Client: The target is a DUF2442 domain-containing protein from Cyanobacteriota.

Target sequence: MKRVTSYQALWRPQESKGHFWFTYYDGDRQRTEDLDAKSFRIILEILDTNKPIFADHTTSAVAVHWPDCDINTGAWA

Starting minibinder sequence: RRLRKVKMERFEDDGSTIYRFESDRFTAVIRVSVDEDDDGNPLYEVLAYREDAEKGPQPLAVFFPKSEEEMNAALNLLIAKFLRAQ

In silico complex, binder last:
């Protein structure tokens, strides 16, 4: 997983599907798969935190840095 | 260094497997779910959240693994993080 520096979110009501584009700390960009409403909302709630965000397109994983954890590498593997 | 007391429980809830973590500083949950797409292929979801008495569940991480192997890897990663949390 890499640190996300910015994101773009698109929801398509007619299809009830949405996706994200993530920009990572190194300038790489990745698009998520199309997501249903439940998954899209869960990711939005994670992204709406005031904490560092990490993602991995290959597993469609999104996570927030946990303040009570000693993991400060910026990677989730 | 003193050992940290984080207790873990594992149980089933309505077709999902729940891992609940309790300490004096937090309560956290991993929900593992397997569903099926229209073609009968498994759809895996691993969701982690914190419980907050004021705000309710606060999601921390979500994974959508493509295989049982990836699902178990995500689950084991989350278990390790919660057992080591301070």
């Amino acid at each position: 997983m890499k640190r996300v520096t910015s994101y773009q979110a698109l929801w398509r009501p007619q299809e009830s599907k949405g996706h994200f584009w993530f920009t990572y700390y190194d300038g790489d960009r990745q698009r998520t798969e199309d997501l249903d409403a439940k998954s899209f909302r869960i990711i939005l709630e994670i992204l709406d935190t005031n904490k560092p965000i990490f993602a991995d397109h290959t597993t469609s994983a999104v996570a927030v840095h946990w303040p009570d954890c000693d993991i400060n590498t910026g990677a989730w593997a | 260094r003193r050992l940290r007391k984080v207790k873990m429980e594992r149980f089933e809830d309505d077709g999902s497997t729940i891992y609940r973590f309790e300490s004096d500083r937090f309560t956290a949950v991993i929900r593992v779910s397997v569903d099926e797409d229209d073609d009968g292929n498994p759809l895996y979801e691993v969701l982690a959240y914190r419980e907050d008495a004021e705000k309710g569940p606060q999601p921390l991480a979500v994974f959508f693994p493509k295989s049982e192997e990836e699902m178990n890897a995500a689950l084991n990663l989350l278990i390790a993080k919660f057992l080591r949390a301070q």

Consultant: Every structure and binding effect discussed here is a computational prediction, not a measurement.

Client: Does P59F in the binder leave binding unchanged?

Consultant: Yes, predicted binding is essentially unchanged. Pro59, on the binder's fifth strand, rests against target Glu45 and Ile46, and phenylalanine meets the same pair. Binder Phe82 also picks up target Cys69, but with no net benefit, so the starting design remains the baseline.

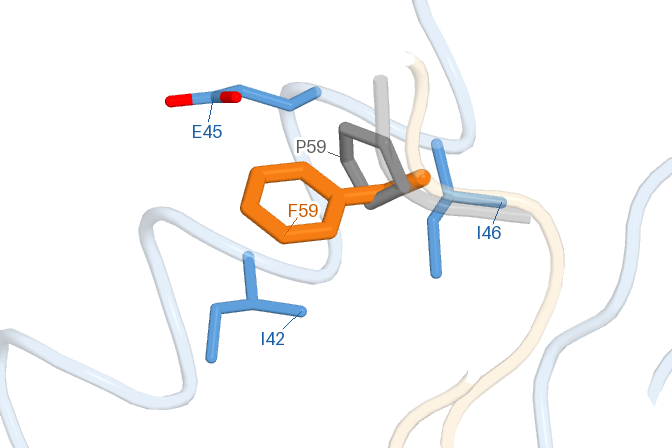
P59F beside target Ile42, Glu45 and Ile46, with the old side chain gray, the new one orange and target residues blue. The close-ups each come from a single predicted structure, whose polar contacts are dashed; some don't hold up in repeat predictions, and the text doesn't count them.

Client: What happens to binding if F64A is introduced?

Consultant: Predicted binding decreases. Phe64, in a binder loop, lies against target Ser39 and Ser60, and with alanine there the binder cannot be placed reliably. A lone methyl group probably fills too little of that space. The edit is dropped.

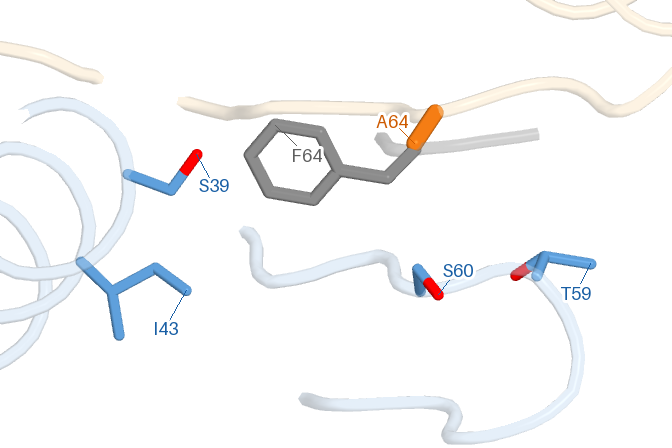
F64A with target Ser39, Ile43, Thr59 and Ser60.

Client: Is the binder worse than the baseline after K81L?

Consultant: Yes, it is predicted to bind worse. Lys81, on the binder's helix, leans on target Ile71 and Trp76. Leucine might seem to suit such nonpolar partners, but the variant yields no dependable pose, so contacts cannot explain the loss. The baseline stands.

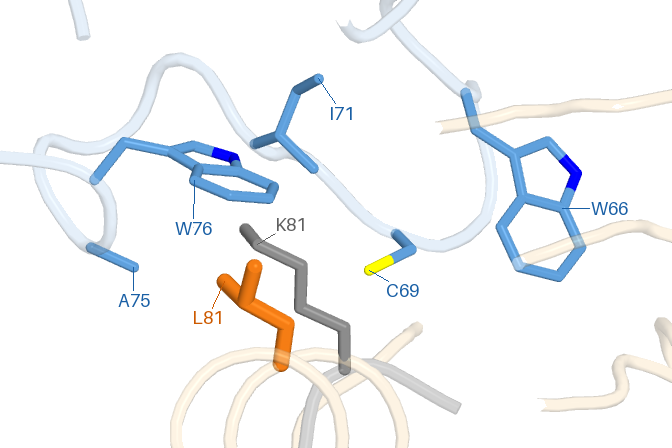
K81L near target Trp66, Ile71 and Trp76.

Client: Give me a call on L43K, P59K and K81P together: keep, cut or indifferent?

Consultant: Keep; modelled binding improves, making this the baseline. On the binder's fourth strand, Leu43 has no lasting partner, whereas Lys43 forms a salt bridge with target Asp36. Binder Lys59 lies along target Ile42 and Glu45, in place of proline's Glu45 and Ile46, and pairs its charge with Glu45. Binder Pro81 meets target Cys69 instead of Ile71 and Trp76, while binder Ala48 gains target Trp66. Matching lysines to acidic residues plausibly helps, but no single edit can take the credit.

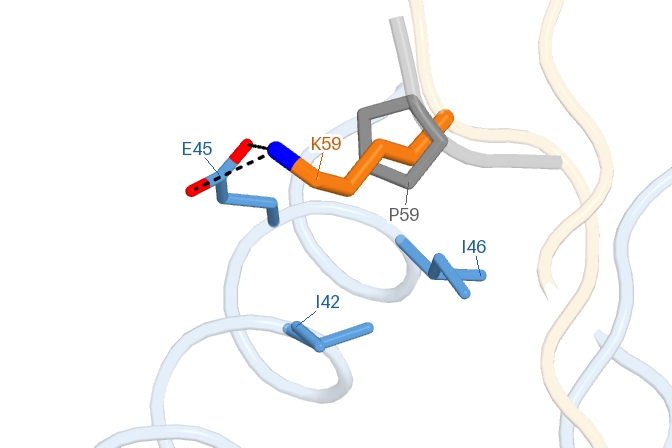
P59K with target Ile42, Glu45 and Ile46.

Client: Compared with that baseline, does the A61V variant have improved binding?

Consultant: No, predicted binding declines sharply, and no trustworthy pose emerges. Ala61 sits on the binder's fifth strand, against target Ala63 in the starting design, between two residues that hydrogen-bond to the target's backbone. A branched side chain may crowd this close pairing of strands. Alanine stays.

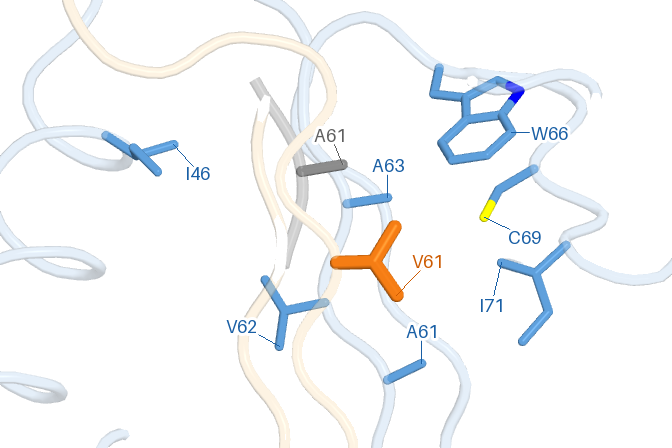
A61V among target Ile46, Ala61, Val62 and Ala63.

Client: Does L60M leave binding as it is?

Consultant: Yes, it is computed to be about the same. Binder Leu60, on the fifth strand, has a backbone hydrogen bond with target Val64 and touches Trp66. Methionine, also long and nonpolar, preserves both and adds target His65. Meanwhile binder Phe64 loses its backbone bond to target Thr59 and its contact with Ser60, so gains and losses may cancel. Leucine is retained.

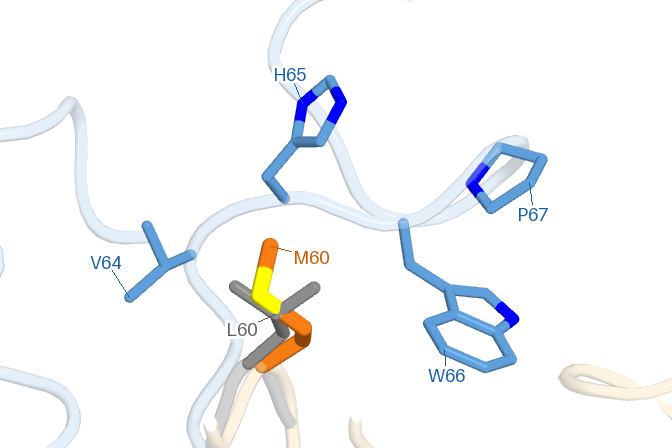
L60M alongside target Val64, His65, Trp66 and Pro67.

Client: Suppose F64N goes in. What happens to binding?

Consultant: Predicted binding falls steeply. In the baseline, the binder's loop residue Phe64 contacts target Ser39, Ile43 and Ser60, with a backbone hydrogen bond to Thr59. Asparagine leaves the binder without a reliable placement and is rejected. Together with the alanine result, this suggests the site needs a reasonably large nonpolar side chain.

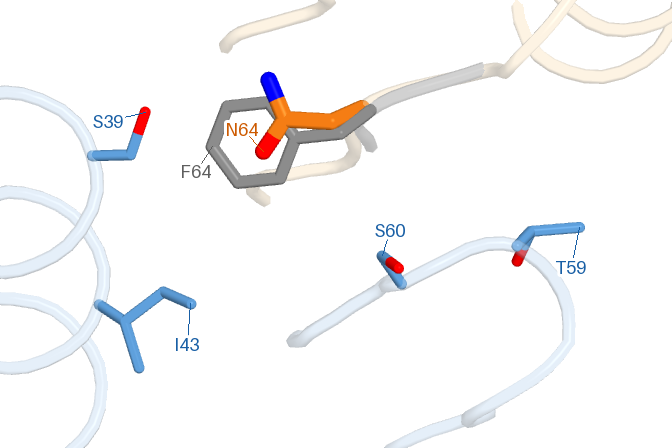
The F64N variant laid onto the earlier design's pose, with target Ser39, Ile43, Thr59 and Ser60.

Client: Do V62M, L78V and F82S together make a worse binder than the baseline?

Consultant: Yes, it is expected to bind worse, so all three are dropped. Binder Val62, on the fifth strand, nestles against target Ile42 and Ile46 and pairs with the backbone of the target's own Val62. On the binder's helix, Leu78 makes a backbone hydrogen bond to target Trp66, and Phe82 presses against that tryptophan. The variant's pose is uncertain. Methionine may fit poorly, or the smaller helix residues may leave Trp66 less covered, but these effects cannot be separated.

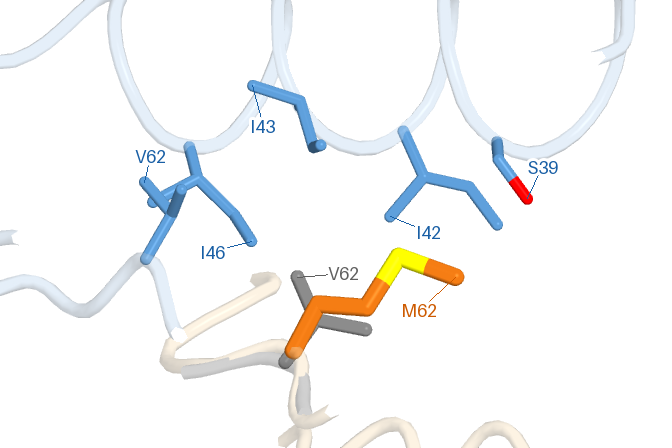
V62M with target Ile42, Ile43, Ile46 and Val62.

Client: Keep, cut or indifferent on L77A?

Consultant: Indifferent; predicted binding is flat. Leu77 on the binder's helix touches target Trp76, while alanine makes no consistent contact. That nonpolar contact therefore seems dispensable. With nothing gained, the baseline keeps leucine.

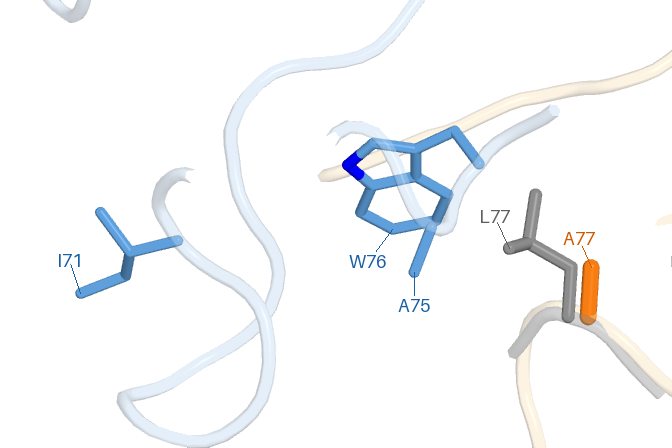
L77A near target Ile71, Ala75 and Trp76.

Client: Does the F26I variant improve on the baseline's binding?

Consultant: No, modelled binding is on a par. Neither phenylalanine nor isoleucine at this binder loop position engages the target steadily, which probably explains why the swap matters so little. It is not carried forward.

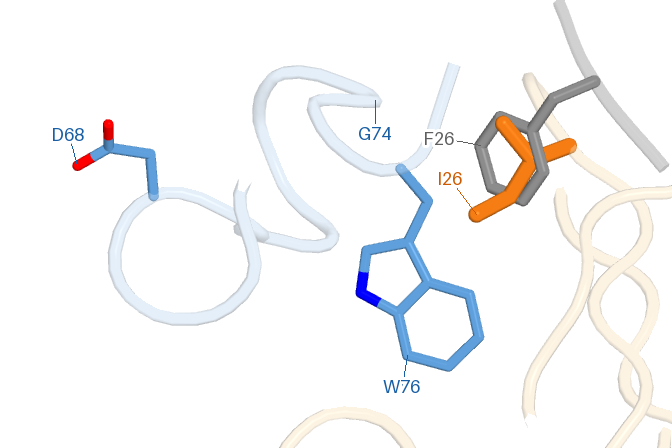
F26I with target Asp68, Gly74 and Trp76.

Client: Is binding unchanged by K66N?

Consultant: Yes, the prediction is about level. Lys66, in a binder loop, forms a salt bridge with target Glu33, which neutral asparagine gives up. The pose also shifts: binder Ala48 moves from target Trp66 to Trp76, binder Phe82 leaves Trp66, and binder Arg50 hydrogen-bonds to the backbone of target Ala77. The bridge may be worth little, or the new contacts may compensate. Lys66 remains.

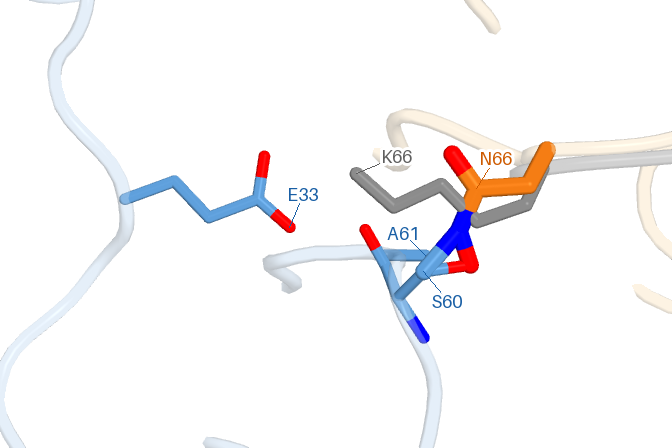
K66N beside target Glu33, Ser60 and Ala61.

Client: What does introducing A28Y do to binding?

Consultant: Predicted binding increases, and this variant becomes the baseline. Ala28, on the binder's third strand, reaches only target Trp66, while tyrosine spans Trp66 and Pro67. Aromatic rings sit well against both tryptophan and proline, a likely source of the gain. Binder Leu3 and Pro81 also come against target Pro67, and binder Lys43 adds a hydrogen bond to target Ser39.

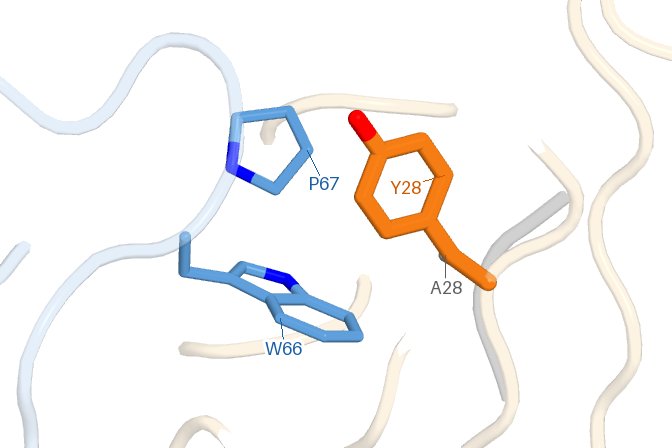
A28Y with target Trp66 and Pro67.

Client: Is the binder worse after E45T than that baseline?

Consultant: No, it is predicted to bind better, so Thr45 joins the baseline. Glu45, on the binder's fourth strand, has a salt bridge with target Lys38, and threonine has no stable target partner. The contacts do not explain the improvement. Threonine generally suits strands and might steady the binder's sheet, but that is conjecture.

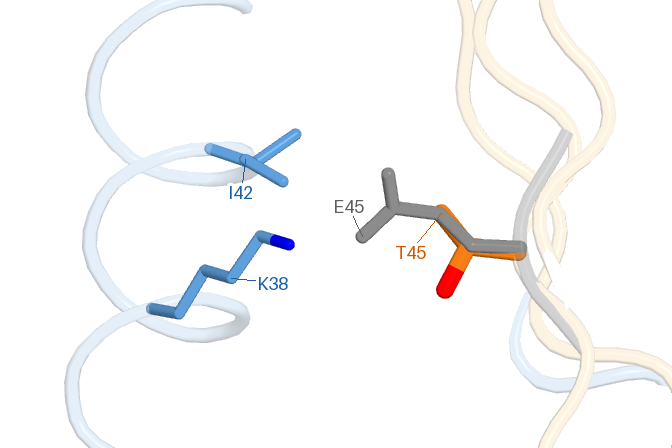
E45T near target Lys38 and Ile42.

Client: What is your call on V62A: keep, cut or indifferent?

Consultant: Cut; computed binding worsens. Alanine on the binder's fifth strand retains the backbone hydrogen bond with target Val62 but loses valine's contacts with Ile42 and Ile46 on the target's helix. Strand pairing alone appears insufficient here, and the side chain probably needs to cover that hydrophobic patch too.

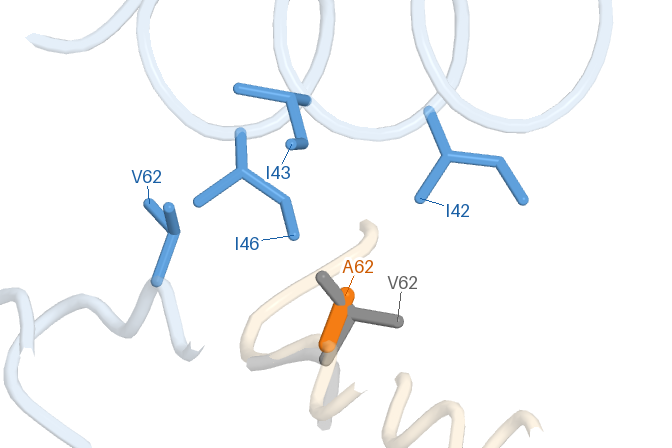
V62A with target Ile42, Ile43, Ile46 and Val62.

Client: Against the baseline, is binding improved with L60T, V62I and L77S?

Consultant: No, predicted binding declines greatly, and the set is discarded. Both fifth-strand positions keep their backbone bonds, and binder Ile62 adds target Ile43 to Ile42 and Ile46. However, binder Thr60 loses leucine's hold on target His65 and Trp66, and Ser77 on the binder's helix only grazes target Trp76. Binder Ile30 loses its packing and Leu78 its hydrogen bond with Trp66, and binder Lys43 loses its bond to target Ser39. Uncovering Trp66 is a plausible cause, though no one edit can be blamed.

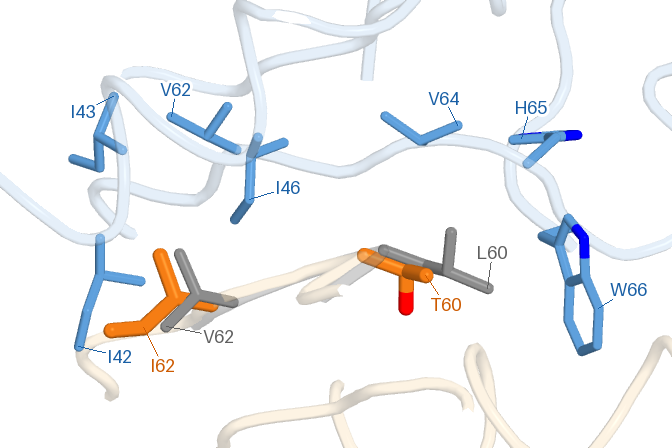
V62I and L60T with target Ile42, Ile43, Ile46, His65 and Trp66.

Client: Do Y28A, K43L and P81A together leave binding unchanged?

Consultant: No, modelled binding goes far down. Binder Ala28 keeps target Trp66 but loses Pro67. Binder Leu43 merely brushes target Asp36 and Ser39, without lysine's salt bridge and hydrogen bond, and binder position 81 switches from target Asp68 to Ile71.

The binder also shifts. Its Ile30 and Ala48 leave target Trp66 as its Phe26 arrives there, and its Leu60 leaves target His65. Binder Asp39 gains a salt bridge with target Lys17, but binder Asp38 nears the like-charged target Asp36. Since Tyr28 helps on its own, removing it probably contributes, while the other edits' shares are unknown. The baseline holds.

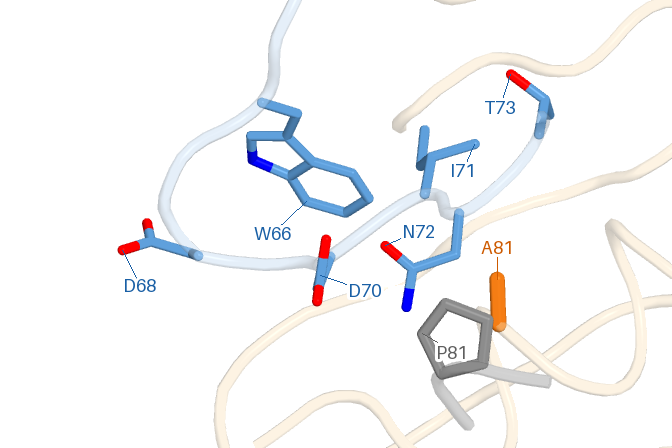
P81A among target Trp66, Asp68 and Ile71.

Client: If L47Q is introduced, what happens to binding?

Consultant: Predicted binding drops heavily, so leucine stays. Leu47, on the binder's fourth strand, makes only glancing contact with target Ile42, as does glutamine, so the contacts do not account for it. A polar group may disturb nonpolar packing that supports the binder's sheet.

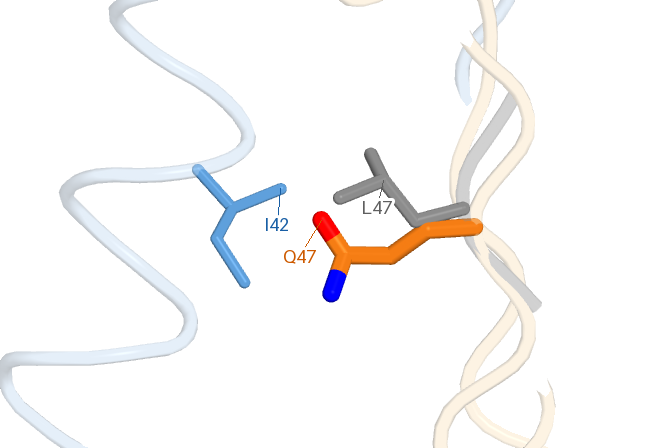
L47Q beside target Ile42.

Client: Is the F64L variant a worse binder than the baseline?

Consultant: No, it is predicted to bind better, and the edit is kept. In the binder's loop, Phe64 contacts target Ser39, Ile43 and Ser60. Leucine rests against Ser39 alone and makes a backbone hydrogen bond with Ser60, while binder Lys43 loses its bond to Ser39. Leucine may supply the nonpolar bulk that alanine and asparagine lack while letting the backbone settle better than the ring does.

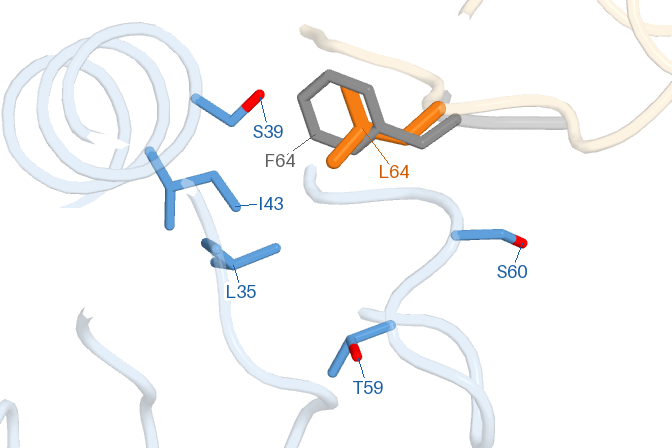
F64L with target Leu35, Ser39, Ile43 and Ser60.

Client: Which design is best overall?

Consultant: The one carrying A28Y, L43K, E45T, P59K, F64L and K81P. It is predicted to bind far better than the starting design, and its interface is modelled with confidence.

Final sequence: RRLRKVKMERFEDDGSTIYRFESDRFTYVIRVSVDEDDDGNPKYTVLAYREDAEKGPQKLAVFLPKSEEEMNAALNLLIAPFLRAQ

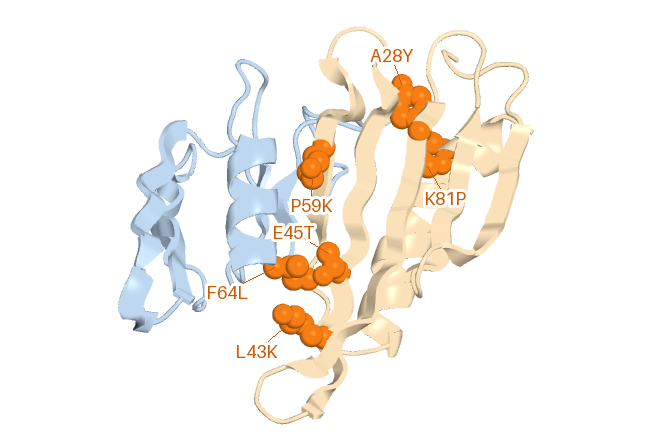
The whole final complex, with the target pale blue, the binder pale orange and side chains that differ from the start as orange spheres.

Client: So what does this target want from a binder?

Consultant: The predictions favor a strand that pairs with the target's backbone, with binder Leu60, Val62 and the following loop's Leu64 bonding to target Val64, Val62 and Ser60 respectively. Along that binder stretch, they favor leucine or methionine at 60, a small alanine at 61, valine at 62 to cover target Ile42 and Ile46, and leucine over phenylalanine at 64.

They also favor covering target Trp66 and Pro67 with binder Tyr28, supported by nonpolar neighbors such as Ile30, Leu78 and Phe82. Binder lysines at 43 and 59 complement target Asp36 and Glu45, although their benefit is seen only together with Pro81. Salt bridges are not automatically useful, since binder position 45 does better as threonine and position 66 tolerates losing its charge. Binder positions 26 and 77 also accept the single edits tried.

The predictions argue against valine at binder position 61, alanine at 62, alanine or asparagine at 64, leucine at 81, and combinations that strip packing from target Trp66. They also favor keeping binder Leu47 over polar glutamine, however little it touches the target.